The target is thioredoxin reductase from Clostridiaceae.

Target sequence: MRGRGISYCATCDADFFTDLDVAVVGGGDSAITEAIYLTKFAESVTVIHRRDALRATKSLQDRAFHNPKIKFIWNSIVEEAVGDEILEGLLIKNKITGETRNLKVDGCFVFVGYEPISQLFQGKVTMDEKGYIVTDEDMRTNISGVFAAGDIRKKSLRQVVTAAADGAIAATTAEHYLESLK

Starting minibinder: QYRTEKDGDTWTIEDKSGKSMTVIKEEYYANVYDSDGNKIVTFPADKSDESTRRKGEEVFDELIN

Backbone model:
Amino acid sequence: MRGRGISYCATCDADFFTDLDVAVVGGGDSAITEAIYLTKFAESVTVIHRRDALRATKSLQDRAFHNPKIKFIWNSIVEEAVGDEILEGLLIKNKITGETRNLKVDGCFVFVGYEPISQLFQGKVTMDEKGYIVTDEDMRTNISGVFAAGDIRKKSLRQVVTAAADGAIAATTAEHYLESLK
Amino acid sequence: QYRTEKDGDTWTIEDKSGKSMTVIKEEYYANVYDSDGNKIVTFPADKSDESTRRKGEEVFDELIN
Repeated sequence: MRGRGISYCATCDADFFTDLDVAVVGGGDSAITEAIYLTKFAESVTVIHRRDALRATKSLQDRAFHNPKIKFIWNSIVEEAVGDEILEGLLIKNKITGETRNLKVDGCFVFVGYEPISQLFQGKVTMDEKGYIVTDEDMRTNISGVFAAGDIRKKSLRQVVTAAADGAIAATTAEHYLESLK
Repeated sequence: QYRTEKDGDTWTIEDKSGKSMTVIKEEYYANVYDSDGNKIVTFPADKSDESTRRKGEEVFDELIN
């Protein structure tokens, strides 16, 4: 029996996660680290980045580009979450052309920096007065299936150590969330 | 329906309306460019030309629909 009572140990085993598609929003070290981690639990991971090049270290970029589960959508933002009650997809807008497309996903993980994101989710994701995304302690936003971690979220301290802690929590939350969809 | 032409590691995919894309294969991935030269997608690729063509056509189909 898997999932016996300590979900972290049981649910970290990649052999029980299949057929789920997820999106990661961002292009820095945290986004790419999490995208690679999520390939253990998802059938595919799509990285959506607002530019046409990643900011992550070259080592992380090389790992992501060599990963057969990772696809990239460049020059784009997430305009809208699609679904009733539960996330089913994303409406993605190319910032250069203005064209939109639907991407079917079961989860969306936001790891962008402080840069202005007023168009993200058409502003429907809850933000504080300074534009930081409001989450709970487990990185959940007000939109079911959408999570945010790192310096983009409302928190009292934005340092490398707190971003790393956010990432670890987000990874655990992502695993539990994806397991609950099966 | 699409017309797809290959020249070396480059595929050009075009529909009847004249909308087109270019897929350029690298060793482990392929980059997709719109007709204005903007990079829009990078997807995993292998040595199979058929696999690269199919994945490129899937990207093109998503852009139309």

All structures here are computed, and every verdict on binding is a prediction from a modelled interface, not a measurement.

The first trial introduces I64Y, which is predicted to boost binding over the starting design. Ile64, in the binder's helix, has no stable partner, and Tyr64 only grazes the target's Glu99, so the contacts hardly explain the gain. This variant becomes the baseline, the best design so far, on which substitutions are made and judged.

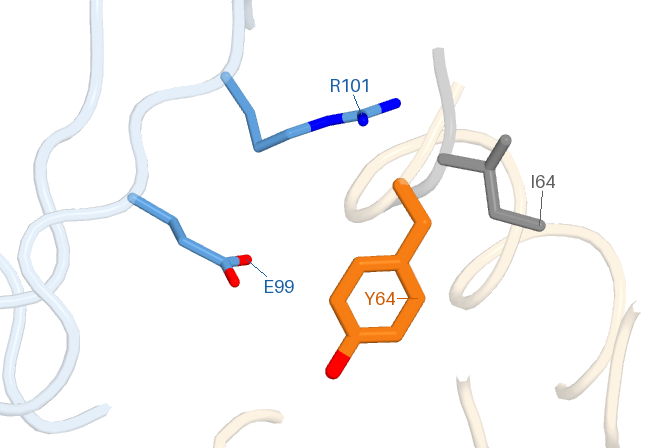
I64Y near target Glu99 and Arg101, with the old side chain gray, the new one orange and target residues blue. The close-ups each come from a single predicted structure, whose polar contacts are dashed; the discussion ignores those that don't recur across predictions.

Against the baseline, T42D is predicted to make a far poorer binder. Thr42, on the binder's fifth strand, rests against target Phe65, Phe72 and Trp74, pairs backbones with Phe72 and hydrogen-bonds to Trp74. The aspartate variant cannot be placed reliably, plausibly because burying a charge among aromatic rings is costly.

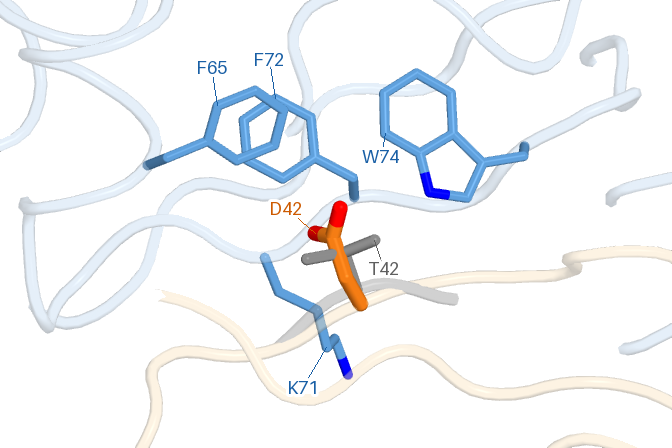
T42D laid onto the earlier pose, with target Phe65, Phe72 and Trp74.

The combination of Y28P, N38I and T42V is classed as strongly reducing predicted affinity. In the baseline, binder loop residues Tyr28 and Asn38 meet target His66 and Ile96, respectively; the variant has no dependable pose. Valine keeps threonine's shape without its hydrogen-bonding hydroxyl, but no single substitution can be blamed.

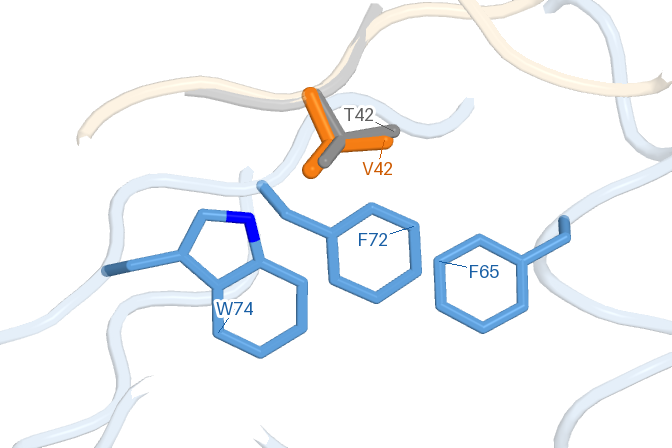
T42V laid onto the earlier pose, with target Phe65, Phe72 and Trp74.

According to the model, T42W likely diminishes binding greatly. No convincing complex emerges to replace the threonine's packing and hydrogen bonds. An indole might seem suited to the target's aromatic cluster, but is probably too large for the space.

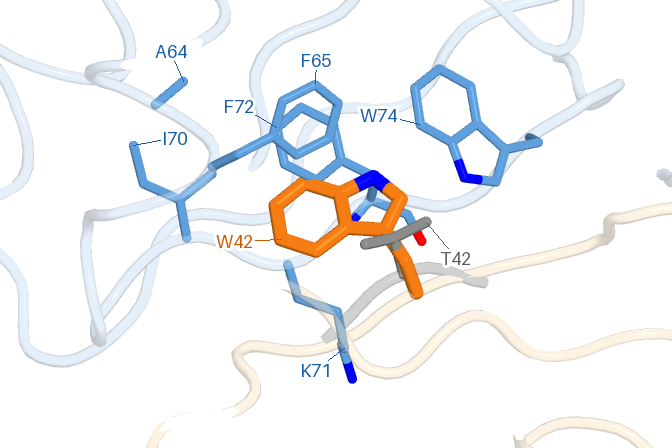
T42W laid onto the earlier pose, among target Phe65, Ile70, Phe72 and Trp74.

The predicted verdict on P44I is much poorer binding. Pro44, also on the binder's fifth strand, nestles against target Pro68 and Ile70, whereas with isoleucine the binder's placement is uncertain. Proline's compact ring and restrained backbone may provide a fit that hydrophobicity alone cannot.

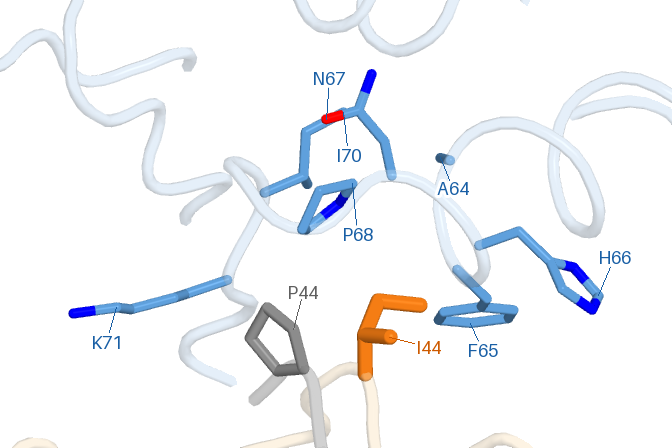
P44I beside target Phe65, Pro68 and Ile70.

Swapped into the baseline, P44V severely impairs predicted binding. Valine is smaller than isoleucine, yet again no trustworthy pose results, suggesting that the proline ring matters beyond its size.

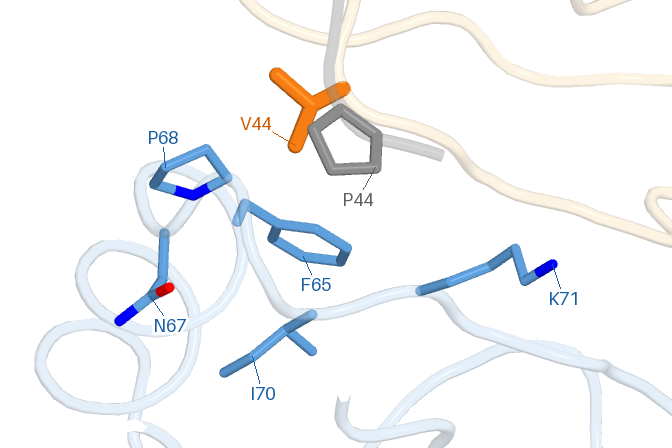
P44V beside target Pro68, Ile70 and Lys71.

Relative to the baseline, V41R with L63I is expected to give a poorer binder. The binder's strand residue Val41 lies against target Lys71, and its helix residue Leu63 against target Arg101. Neither replacement holds a contact, and the binder adopts a different pose. Repulsion between the new arginine and that lysine could contribute, though the substitutions are not tested separately. The baseline still carries only I64Y.

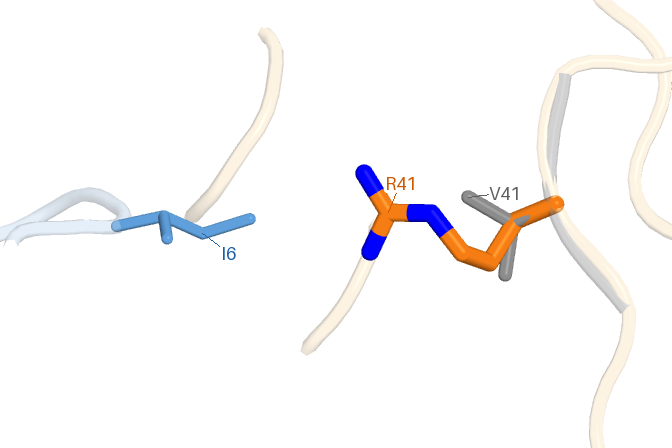
V41R near target Ile6, with the old binder laid onto the new pose.

The set D34S, E62F and L63F is classed as strongly enhancing predicted affinity. In the binder's helix, Glu62 forms a salt bridge with target Lys71 (Arg101 in the starting design). Phe62 instead lies against target Phe17, Arg101, Asn102 and Leu103, and both new phenylalanines hydrogen-bond through their backbones to Arg101. On the binder's fourth strand, Ser34 loses the aspartate's faint contact with target Thr97, while packing against target Lys71 passes from binder Phe43 to Pro44. Burial of the Phe62 ring is an attractive explanation, although this trial does not isolate it. All three substitutions enter the baseline.

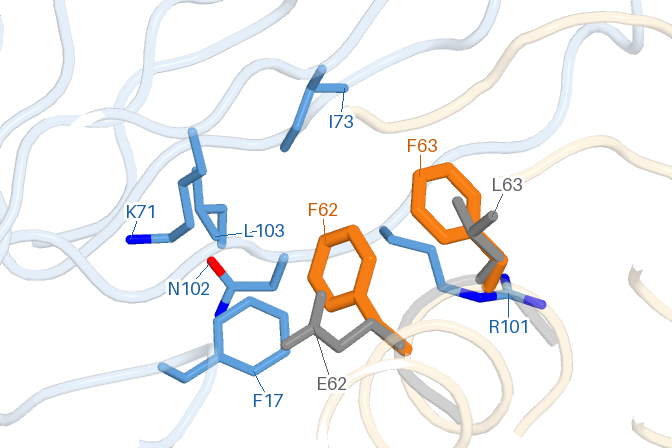
E62F and L63F with target Phe17, Lys71, Arg101, Asn102 and Leu103.

By the model's account, F43A with E58K likely weakens binding sharply. The binder's Phe43, on the fifth strand, now leans on target Phe16, whereas alanine merely brushes target Lys71. In the helix, Glu58 touches target Asp15 and Phe16 and hydrogen-bonds to the latter's backbone. Lysine might seem a better neighbor for Asp15, yet makes no lasting contact. Binder Pro44 and Phe62 also lose some packing, so the damage may have several sources.

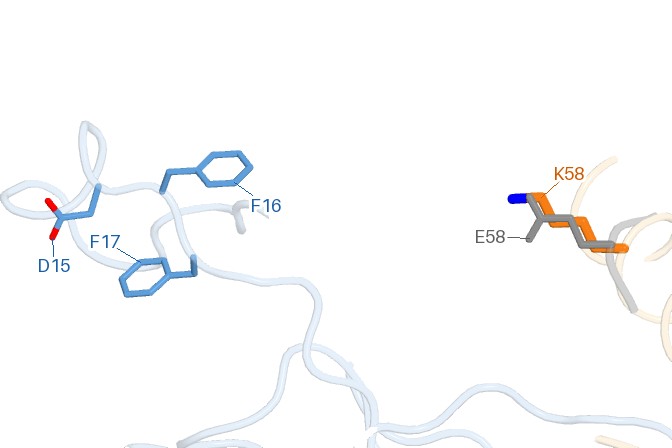
E58K with target Asp15, Phe16 and Phe17.

For K55R, the prediction comes down to essentially unaffected binding. Lys55, in the binder's helix, only skims target Ala14 and Phe16, and arginine finds no steady partner, so there seems little to lose. The baseline keeps lysine.

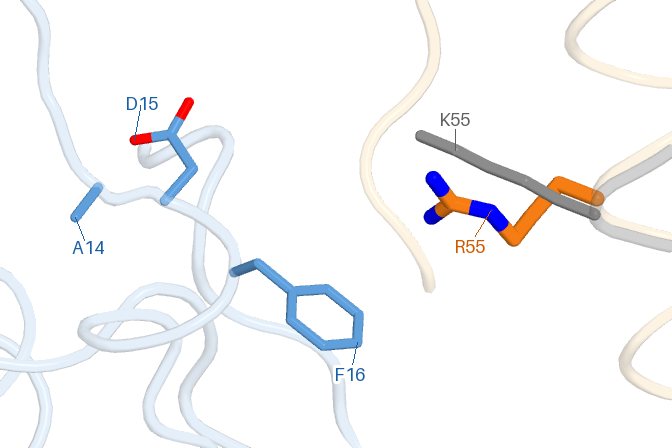
K55R near target Ala14, Asp15 and Phe16.

Introduced together, Y29W and F62M greatly impair modelled binding. Tyr29, on the binder's fourth strand, sits against target Phe65, while Phe62 occupies the patch around target Phe17. The variant has no reliable pose. Added bulk at one position or loss of the ring at the other could be responsible.

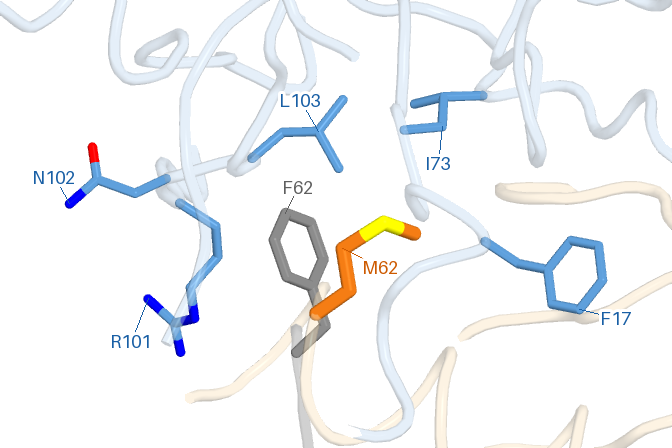
F62M with target Phe17, Arg101 and Leu103.

Compared with the baseline, T12I, D46N and F62L are predicted to leave a far weaker binder. Binder positions 12, on the second strand, and 46, in a loop, have no steady target contact before or after. Leu62 barely reaches target Ile73, Arg101 and Asn102, giving up the phenylalanine's packing and backbone hydrogen bond. That makes F62L the likeliest cause, though an unproven one.

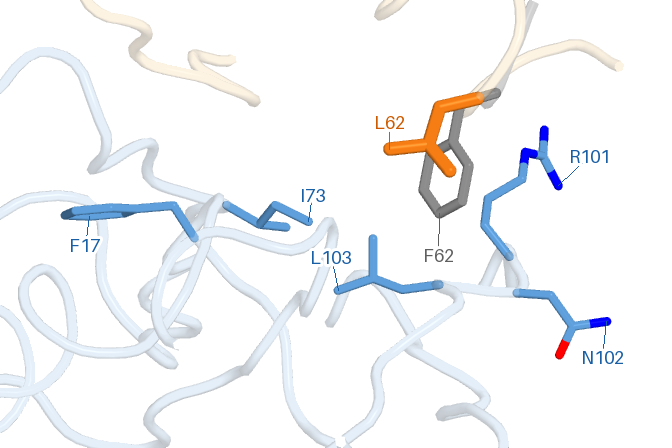
F62L with target Phe17, Ile73, Arg101 and Asn102.

The V41Y mutant is classed as strongly affinity-reducing in the model. Binder Val41 contacts target Phe16 in this baseline, and the tyrosine variant cannot be positioned with confidence. A large ring may crowd the place where the binder's strand meets the target's.

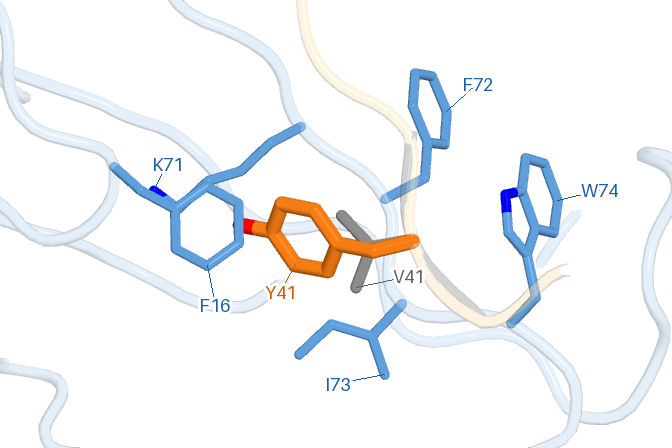
V41Y laid onto the earlier pose, with target Phe16, Lys71 and Ile73.

The model suggests that T52V with K55T enhances binding. Both lie in the binder's helix, where position 52 has no stable target contact in either form. Thr55 replaces lysine's glancing contacts with a hydrogen bond to the backbone of target Ala14 and packing against Phe16, while binder Lys39 loses its packing on target Asp52. Threonine's hydroxyl and methyl plausibly suit this partly polar, partly aromatic site, though Val52 may also help. Both substitutions are carried forward.

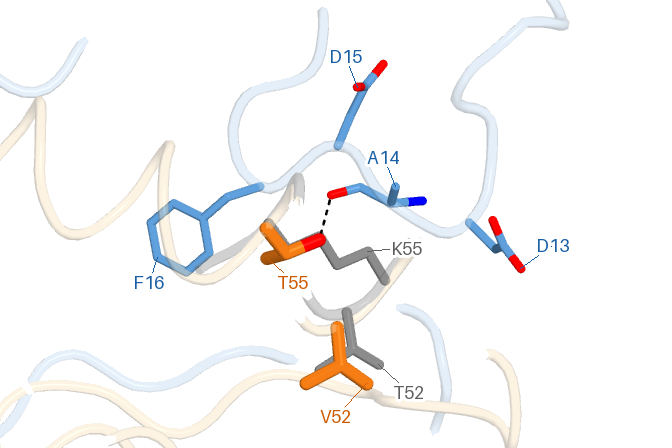
K55T and T52V near target Asp13, Ala14, Asp15 and Phe16.

The computed verdict on F62H is much poorer binding. His62 still touches target Phe17 and Leu103, but loses the packing on Arg101 and Asn102 and the backbone hydrogen bond to Arg101. Binder Pro44 also parts from target Lys71. A smaller, more polar ring apparently cannot stand in for phenylalanine.

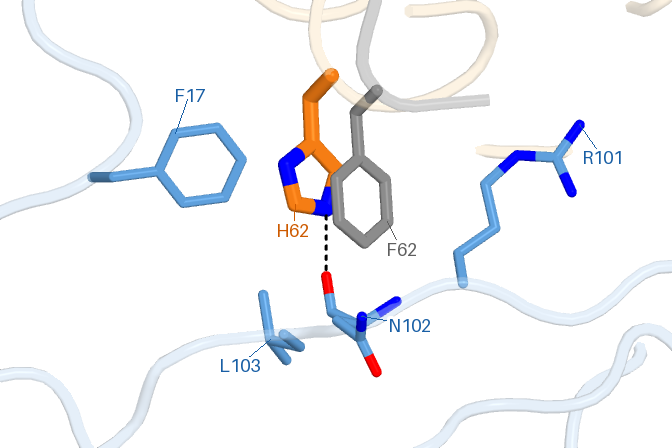
F62H with target Phe17, Arg101, Asn102 and Leu103.

Placed in the baseline, K39L does not appreciably alter predicted binding. Either residue in this binder loop contacts target Trp74 and hydrogen-bonds through its backbone to Asn75. Leucine trades a hydrogen bond to the backbone of target Asp52 for packing against that residue, seemingly an even exchange. Lysine stays.

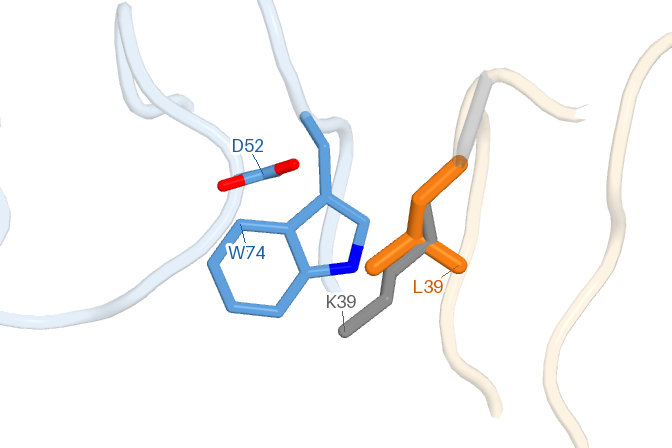
K39L with target Asp52 and Trp74.

Against the baseline, P44D is predicted to yield a far poorer binder. The proline fits against target Pro68, Ile70 and Lys71, whereas aspartate gives no credible pose. Charge may be unwelcome here, but the isoleucine and valine results point to loss of the ring as the shared problem.

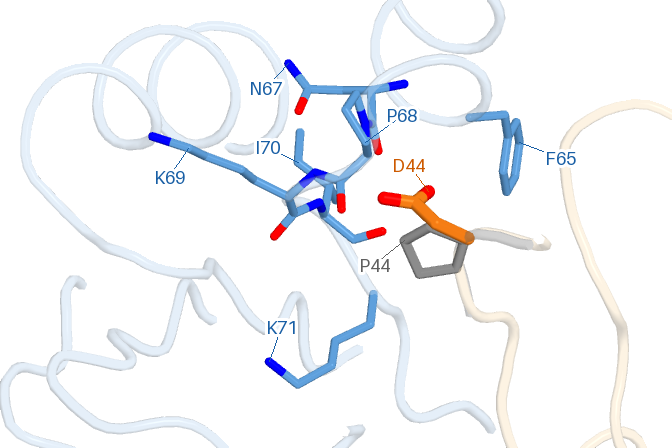
P44D laid onto the earlier pose, with target Pro68, Ile70 and Lys71.

The best design overall carries D34S, T52V, K55T, E62F, L63F and I64Y. It has a confidently modelled interface and is predicted to bind far better than the starting design.

Final sequence: QYRTEKDGDTWTIEDKSGKSMTVIKEEYYANVYSSDGNKIVTFPADKSDESVRRTGEEVFDFFYN

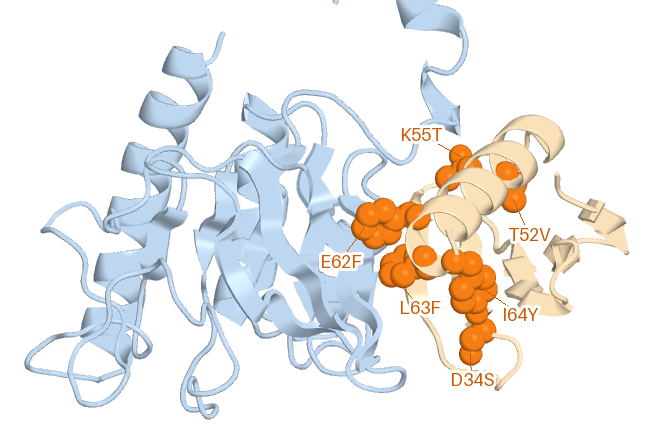
The final complex, with the target pale blue, the binder pale orange and side chains that differ from the start as orange spheres.

The predictions favor a binder that engages this target with both a strand and a helix. Along the strand, binder Ile40 and Thr42 pair backbones with target Trp74 and Phe72. The preferred side chains are a small, hydrogen-bonding threonine at 42 within the target's aromatic cluster, and proline at 44 against target Pro68 and Ile70. A compact valine at 41 and, less certainly, phenylalanine at 43 suit target Phe16. Nearby, binder Tyr28 and Tyr29 cover target His66 and Phe65, though neither is tested alone, and position 39 accepts lysine or leucine.

Along the helix, the predictions favor phenylalanine at 62, spanning target Phe17 and Arg101 through Leu103. They also appear to favor threonine at 55 and glutamate at 58, which hydrogen-bond to the target's backbone at Ala14 and Phe16. They argue against charge or bulk at binder position 42, a large side chain at 41, replacing the proline at 44, and a more polar or nonaromatic residue at 62.